# Mutating a Minibinder Against a Parcubacteria NUDIX Hydrolase

A tryptophan, set among charged neighbors on a β-strand, marks the binding site considered here on a NUDIX hydrolase from the Parcubacteria group. The binder was a 93-residue miniprotein. Nothing was tested at the bench: all structures and effects on binding were computed.

Target sequence: MTSPFCHSVGAVIKNSKGEYLMLYRLVKPIGLAMPAGHVESGEEPGDAIRREVLEETGIRVINMTRRWESIVSVGCSRGIATHIWHVFEVKSYQGEPELKEPRKHKFVRFMSPDEIRQYAARKDFDPSWSRFILKDLGIL

Starting binder: GLSKEDKELLKEVKKVLKLNKKYLLERIKEEDGKEIEKFTVNFKPPEDKDVSDELKKEILNIFKEVFKDAEDLPYKSKLTVDDDNIFKLTLTQ

The predicted pose of the binder on its target:
Amino acid sequence: MTSPFCHSVGAVIKNSKGEYLMLYRLVKPIGLAMPAGHVESGEEPGDAIRREVLEETGIRVINMTRRWESIVSVGCSRGIATHIWHVFEVKSYQGEPELKEPRKHKFVRFMSPDEIRQYAARKDFDPSWSRFILKDLGIL
Amino acid sequence: GLSKEDKELLKEVKKVLKLNKKYLLERIKEEDGKEIEKFTVNFKPPEDKDVSDELKKEILNIFKEVFKDAEDLPYKSKLTVDDDNIFKLTLTQ
């Protein structure tokens, strides 16, 4: 995939209790978020998200669907930056969440919708793509 | 009215949204309509930017202008702006 835009991937992973796999970012954008990363050169979005989820959380994605695509343009002092987000709904996975990157993340765990909303209410939430998807899912 | 900064932002928004439309149309052609349920195009103004009612209306007008031919696609479209000043065009299969 060649594009003048930056391509990013994200994963929505829900367990049998209806909890979502979340992590707390220690580097900008700081706050609670779902697993995400950049698509590397020559990499397909599906391979990117499998790699990112494994690297960040230790979870091995088995089945997933690319459910949402979002073009996200954000203004800043230097102009408008655009990212293409490929968002996957994970249907099945193996393993348990692990804090794989303690310099980048405070924790990695499944969280209930109520707890996620508490973080959002305290403004302790990454305002990027995760917020859009959680609103779409009825969580926020 | 609109400040000088507002007018410069509007020019940049229009330029960016035209590029976003081109990409969106290419992706819709590539997609065979099976997996992707929803496409969105989002714009968020700078975090500390004061967004007046006039600026909001102009941003919405740019979305309508740039994406007017998206109504010809076999998608349900909806244009919204929320309390966080996130402007979103949603195309749903």

In the starting model, the binder's first strand, residues 38 to 44, paired through backbone hydrogen bonds with the target segment from Arg67 to Gly75, which includes that tryptophan, Trp68. The binder's first helix lay against target Phe5, Ile71, Ile80 and Ile84, while its later strands and a loop met target Arg131, Phe132 and Lys135. Each round mutated the parent sequence, meaning the best binder so far, and was compared with it.

Round 1. Leu9→Arg/Thr40→Ile left the ranking about level. Binder residue 9, in the first helix, lost a marginal contact with target Ile80. On the strand, Ile40 gave up threonine's hydrogen bond to target Ser70, packed against Ser70 and Trp68, and kept the backbone pairing. Packing may have compensated for the missing hydroxyl. The parent sequence was kept.

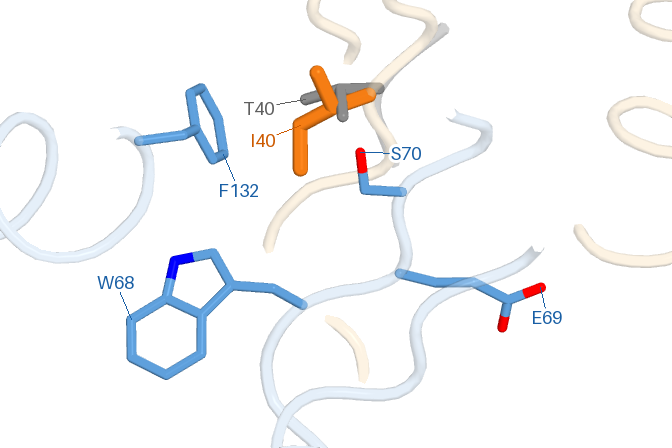
Thr40→Ile beside target Trp68, Glu69, Ser70 and Phe132, with the old side chain gray, the new one orange and the target's residues blue. The close-ups each come from a single predicted structure, whose polar contacts are dashed; some don't hold up in repeat predictions, and the text doesn't count them.

Round 2. Val16→Leu/Asn20→Tyr ranked worse and was discarded. Leu16 met target Ile80 as valine had. One helical turn along, Tyr20 retained asparagine's contacts with target Ile71 and Ser73, reached Phe5, and hydrogen-bonded to Thr82. These added contacts did not explain the decline, and either mutation could have caused it.

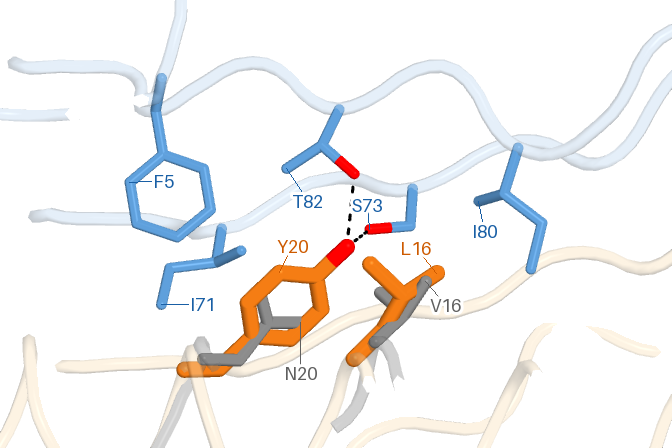
Asn20→Tyr and Val16→Leu with target Phe5, Ile71, Ser73, Ile80 and Thr82.

Round 3. Glu35→Phe/Pro46→Glu made no appreciable difference, so the parent sequence stood. Binder loop residue 35 only grazed target Arg66 and Arg67 in either form. Just past the strand, Glu46 still packed against target Cys76 and formed a backbone hydrogen bond with Gly75. Unlike proline, glutamate has a backbone NH to donate, but no predicted gain followed.

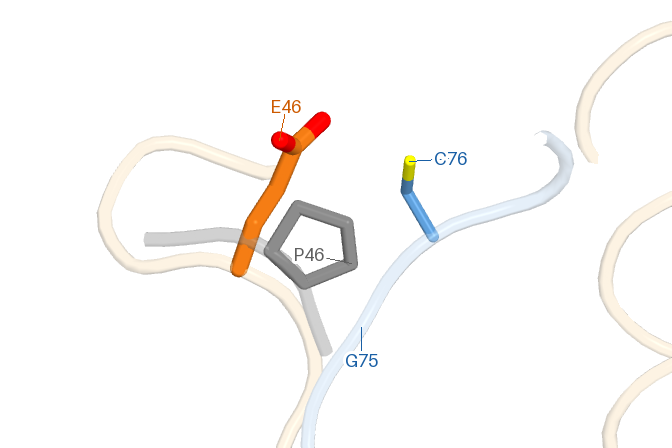
Pro46→Glu next to target Gly75 and Cys76.

Round 4. With Lys38→Asn/Phe43→Met/Pro45→Asn, the modelled interaction became weaker, and the set was dropped. Lys38, at the start of the binder strand, had made a salt bridge to target Asp136 and backbone bonds to Arg67 and Glu69. Asn38 hydrogen-bonded to Asp136 but lost the Arg67 bond, suggesting that the pairing had frayed. Met43 preserved the packing on target Ser73 and Ile80, and residue 45 remained peripheral.

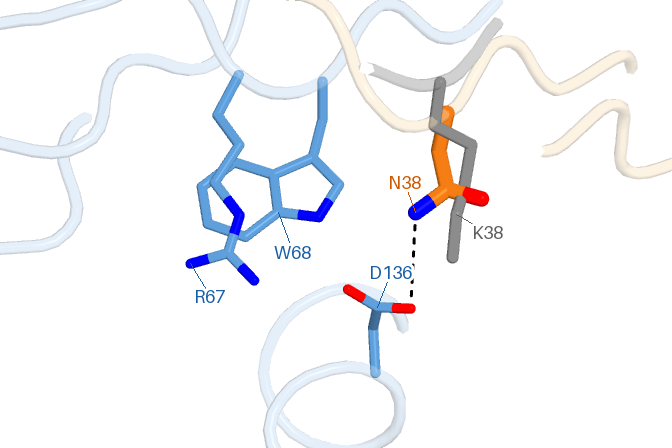
Lys38→Asn among target Arg67, Trp68 and Asp136.

Round 5. Phe39→Gln/Lys44→Phe/Pro45→Phe was neither favored nor disfavored by the calculation. Gln39 largely withdrew from target Glu69, against which phenylalanine had packed. Farther along the strand, Phe44 kept the backbone bonds to target Ser73 and Gly75 and added hydrophobic contact with Val72 and Val74. Phe45 scarcely reached the target. None was retained.

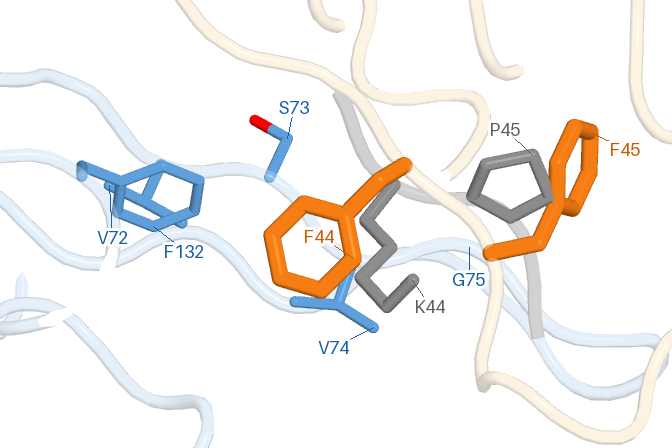
Lys44→Phe and Pro45→Phe near target Val72, Ser73, Val74, Gly75 and Phe132.

Round 6. Val13→Pro/Val16→Tyr/Asn20→Gly was inferior by the score and was set aside. Pro13 stayed at the margin of target Ile80, and Tyr16 still packed against it. Gly20, having no side chain, lost the hydrogen bond to target Ser73 and most contact with Ile71. Proline and glycine also destabilize helices, so the cost may have arisen partly within the binder.

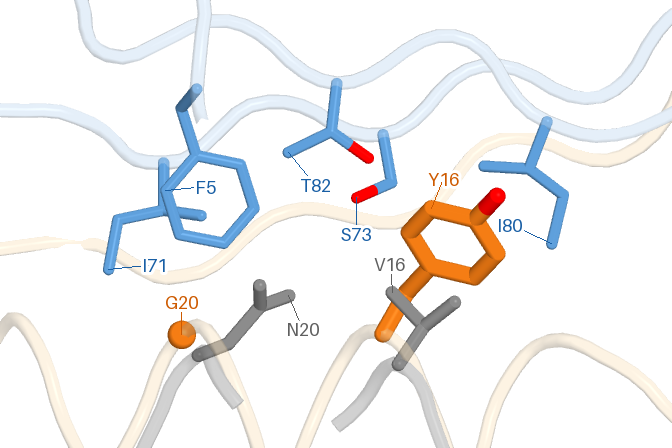
Val16→Tyr and Asn20→Gly facing target Phe5, Ile71, Ser73, Ile80 and Thr82.

Round 7. Lys44→Gly/Glu47→Met ranked alongside the parent sequence and did not replace it. Even without a side chain, binder residue 44 held its backbone bonds to target Ser73 and Gly75, suggesting that the main chain did the essential work there. In the following loop, Met47 exchanged a glancing contact with target Gly75 for packing on Pro127.

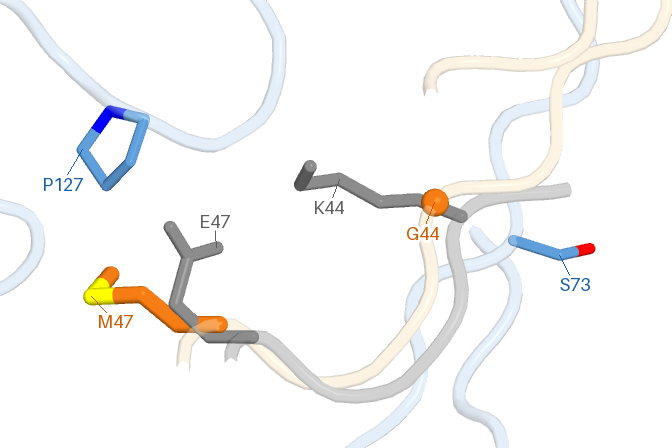
Lys44→Gly and Glu47→Met with target Ser73 and Pro127.

Round 8. Leu19→Glu/Asn20→Glu left the modelled interaction essentially unchanged. In the helix, Glu19 came just within reach of target Phe5. Glu20 packed against target Phe5, Ile71 and Thr82, and hydrogen-bonded to Ser73 and Thr82, whose hydroxyls are suitable partners for a carboxylate. The pair was tolerated but not adopted.

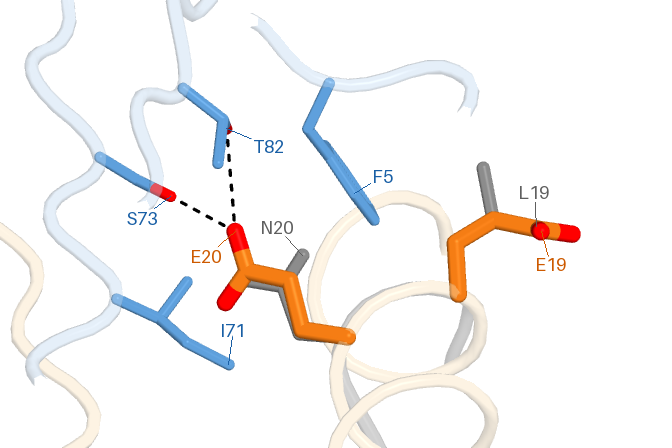
Asn20→Glu and Leu19→Glu opposite target Phe5, Ile71, Ser73 and Thr82.

Round 9. Asn20→Leu/Tyr23→Arg/Pro46→Arg ranked far worse and was rejected. The ring of binder Tyr23 had covered target Phe5, His7, Ile71 and Ile84, whereas Arg23 only brushed Ile71. Leu20 lost the hydrogen bond to target Ser73, and Arg46 lost proline's packing on Gly75 and Cys76. A flexible, charged side chain was probably a poor cover for the largely hydrophobic patch, although all three mutations removed contacts.

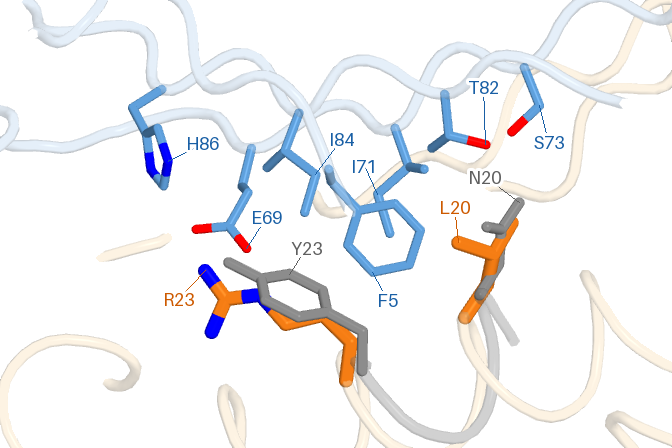
Tyr23→Arg and Asn20→Leu over target Phe5, Glu69, Ile71, Ser73, Thr82, Ile84 and His86.

Round 10. Lys44→Met/Pro45→Leu scored about as well as the parent sequence, which was kept. Met44 maintained the strand pairing and laid its nonpolar side chain against target Val74 and Phe132. Leu45 hardly met target Gly75, and binder Pro46 slipped off Cys76. As in round 5, hydrophobic additions here brought no net advantage.

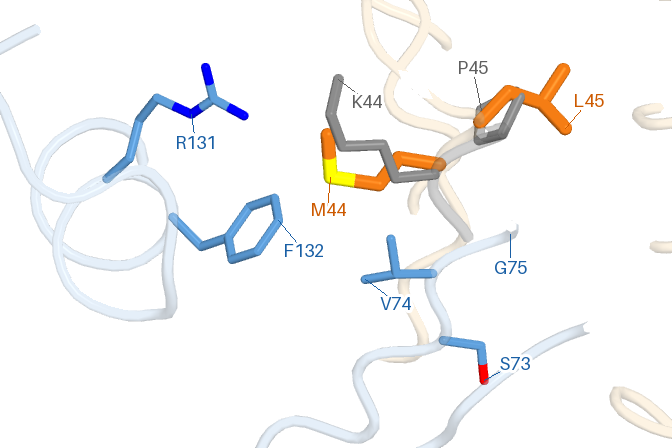
Lys44→Met and Pro45→Leu beside target Ser73, Val74, Gly75, Arg131 and Phe132.

Round 11. For Leu24→Ile/Asp82→Glu, the calculation showed no real preference. In the helix, Ile24 packed against target Ile71, which leucine had only skimmed. On the binder's second strand, Glu82 preserved aspartate's salt bridge to target Lys135. Both mutations conserved the original chemistry, and neither was carried forward.

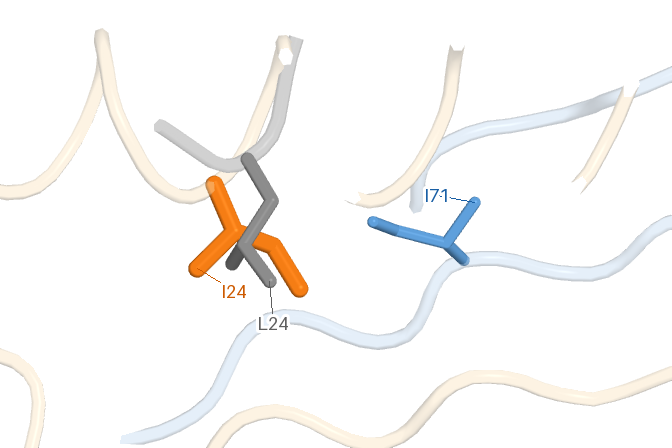
Leu24→Ile against target Ile71.

Round 12. Leu9→Glu/Glu35→Gln/Lys38→Phe also tied with the parent sequence, which remained in place. Binder residues 9 and 35 had little target contact before or after. Phe38 gave up the salt bridge to target Asp136 but packed on Arg67 and Trp68, keeping the backbone bonds to Arg67 and Glu69. Set against round 4, this suggested that intact pairing mattered more here than positive charge.

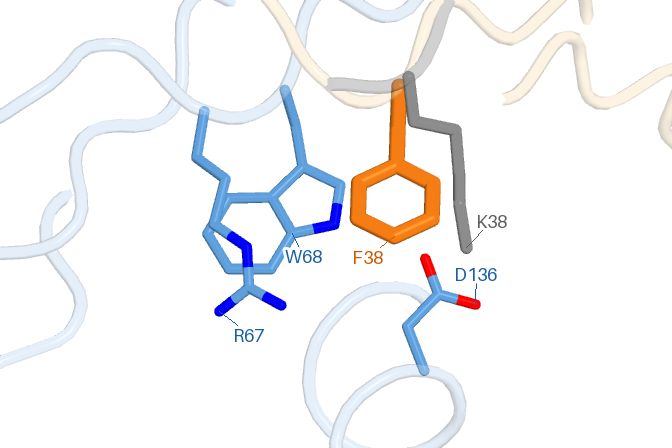
Lys38→Phe with target Arg67, Trp68 and Asp136.

Round 13. Asn20→Gln/Tyr23→Phe/Leu24→Phe was strongly disfavored by the calculation and was discarded. Gln20 reproduced asparagine's contacts. Phe23 still met target Ile71 and Ile84 but no longer Phe5 or His7, and Phe24 found no lasting partner. Binder Tyr23 had lost His7 without penalty in rounds 11 and 12, making Phe5 the likelier loss to matter. The tyrosine hydroxyl may have helped position the ring, though its role was not isolated.

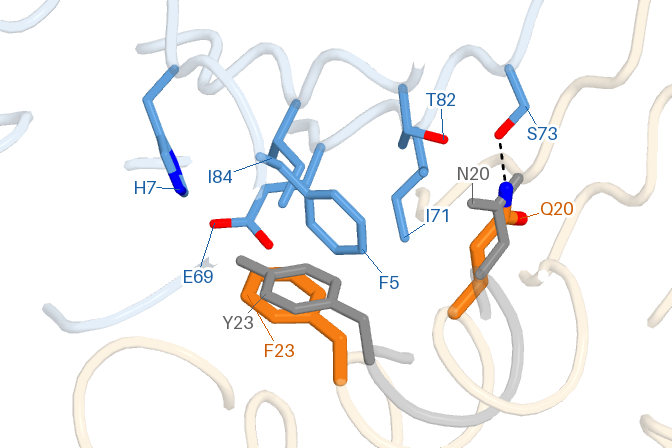
Tyr23→Phe and Asn20→Gln near target Phe5, His7, Glu69, Ile71, Ser73, Thr82 and Ile84.

Round 14. Phe39→Arg/Glu47→Asp ranked better and became the new parent sequence. Where phenylalanine had merely packed against target Glu69, Arg39 formed a salt bridge, placing a complementary charge on the binder strand. Asp47, in the loop, had no stable target contact in this model. The salt bridge was a plausible source of the gain, but the two mutations were not tested separately.

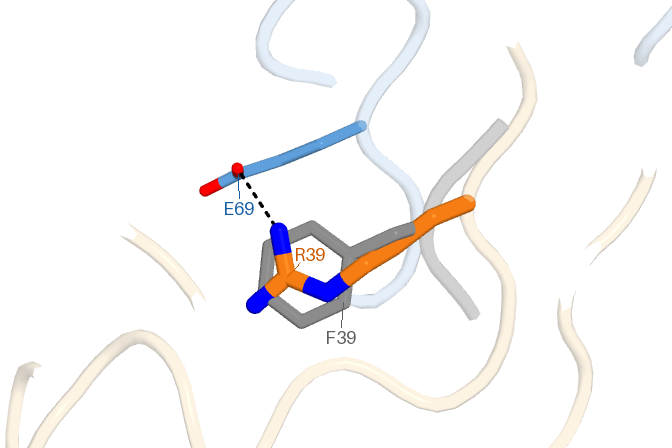
Phe39→Arg opposite target Glu69.

Round 15. Glu37→Lys/Thr40→Ser/Lys44→Ala strengthened the modelled interaction, and all three mutations were carried forward. Ser40 kept threonine's hydrogen bond to target Ser70 and added one to Asp136. Ala44 retained the backbone pairing and packed against target Phe132. Lys37 kept its backbone bond to target Arg67 but replaced a salt bridge with a meeting of like charges, ordinarily a liability. The two smaller side chains may have fitted well enough to outweigh this.

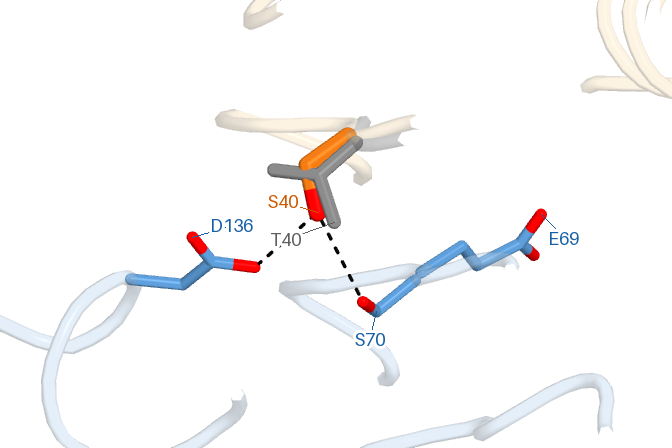
Thr40→Ser beside target Glu69, Ser70 and Asp136.

Round 16. Lys38→Gln/Arg39→His/Phe43→Tyr ranked about the same as the new parent sequence, which was retained. Gln38 preserved lysine's backbone bonds and its hydrogen bond to the main chain of target Asp136. Tyr43 packed on target Ser73 and Ile80 as before. His39 lay against target Glu69 without a salt bridge, so that bridge was apparently dispensable in this combination.

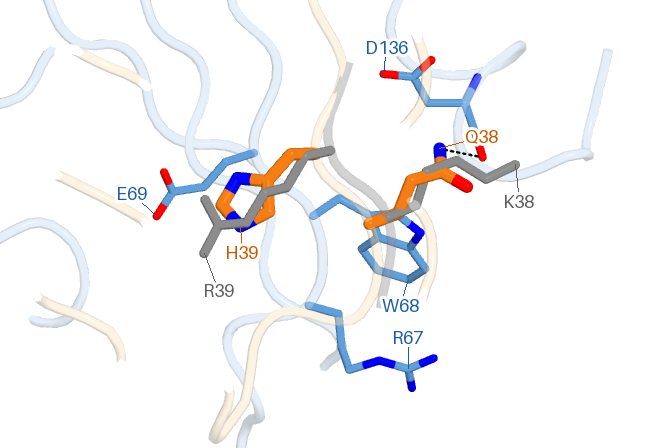
Lys38→Gln and Arg39→His with target Arg67, Trp68, Glu69 and Asp136.

Round 17. Glu35→Arg/Lys38→Asp/Ser40→Glu was far inferior by the score and was rejected. Asp38 brought a negative charge close to target Asp136 and, like Asn38 earlier, lost the backbone bond to Arg67. Glu40 kept the hydrogen bond to target Ser70 and reached Phe132, but lost serine's bond to Asp136. Arg35 left target Thr65. Repulsion and frayed pairing probably both contributed.

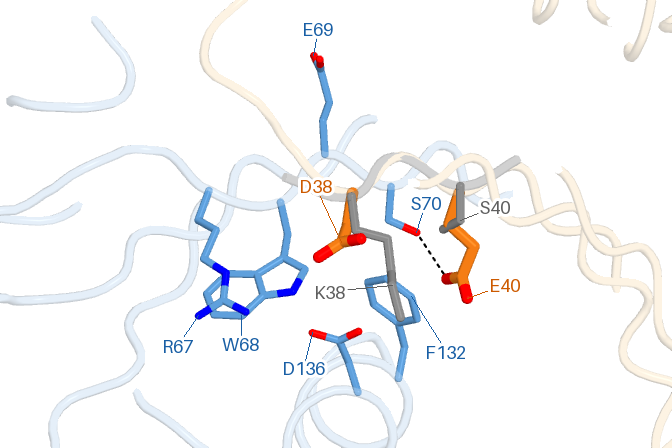
Ser40→Glu and Lys38→Asp among target Arg67, Trp68, Glu69, Ser70, Phe132 and Asp136.

The best design was that of round 15, carrying Glu37→Lys/Phe39→Arg/Thr40→Ser/Lys44→Ala/Glu47→Asp. It ranked far better than the starting binder, and its interface was predicted with confidence. In its final model, binder Asp47 and Lys88 also formed salt bridges with target Arg131 and Asp136, respectively.

Final binder: GLSKEDKELLKEVKKVLKLNKKYLLERIKEEDGKEIKKRSVNFAPPDDKDVSDELKKEILNIFKEVFKDAEDLPYKSKLTVDDDNIFKLTLTQ

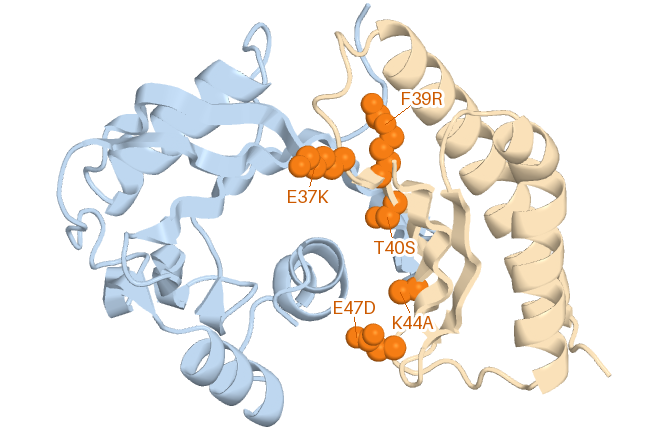
The whole final complex, with the target pale blue, the binder pale orange and the side chains that differ from the start shown as orange spheres.

For this target, the predictions favored a binder whose residues 37 to 44 paired along the full stretch from target Arg67 to Gly75. Lysine, glutamine and phenylalanine at binder position 38 all preserved that pairing. The best combination placed arginine at 39 opposite target Glu69, a small hydroxyl side chain at 40 between target Ser70 and Asp136, and alanine at 44 against target Phe132, although none was tested alone. Position 44 accepted widely different side chains.

On the binder helix, the predictions favored keeping Tyr23 over target Phe5, Ile71 and Ile84, and the compact Val16 against target Ile80, which binder Phe43 also covered. Asparagine or glutamate suited position 20, hydrogen-bonding to target Ser73, though that bond alone did not ensure a good ranking. The disfavored combinations argued against replacing Tyr23, enlarging Val16, putting proline or glycine in the helix, using asparagine or aspartate at 38, and bringing acidic side chains near target Asp136.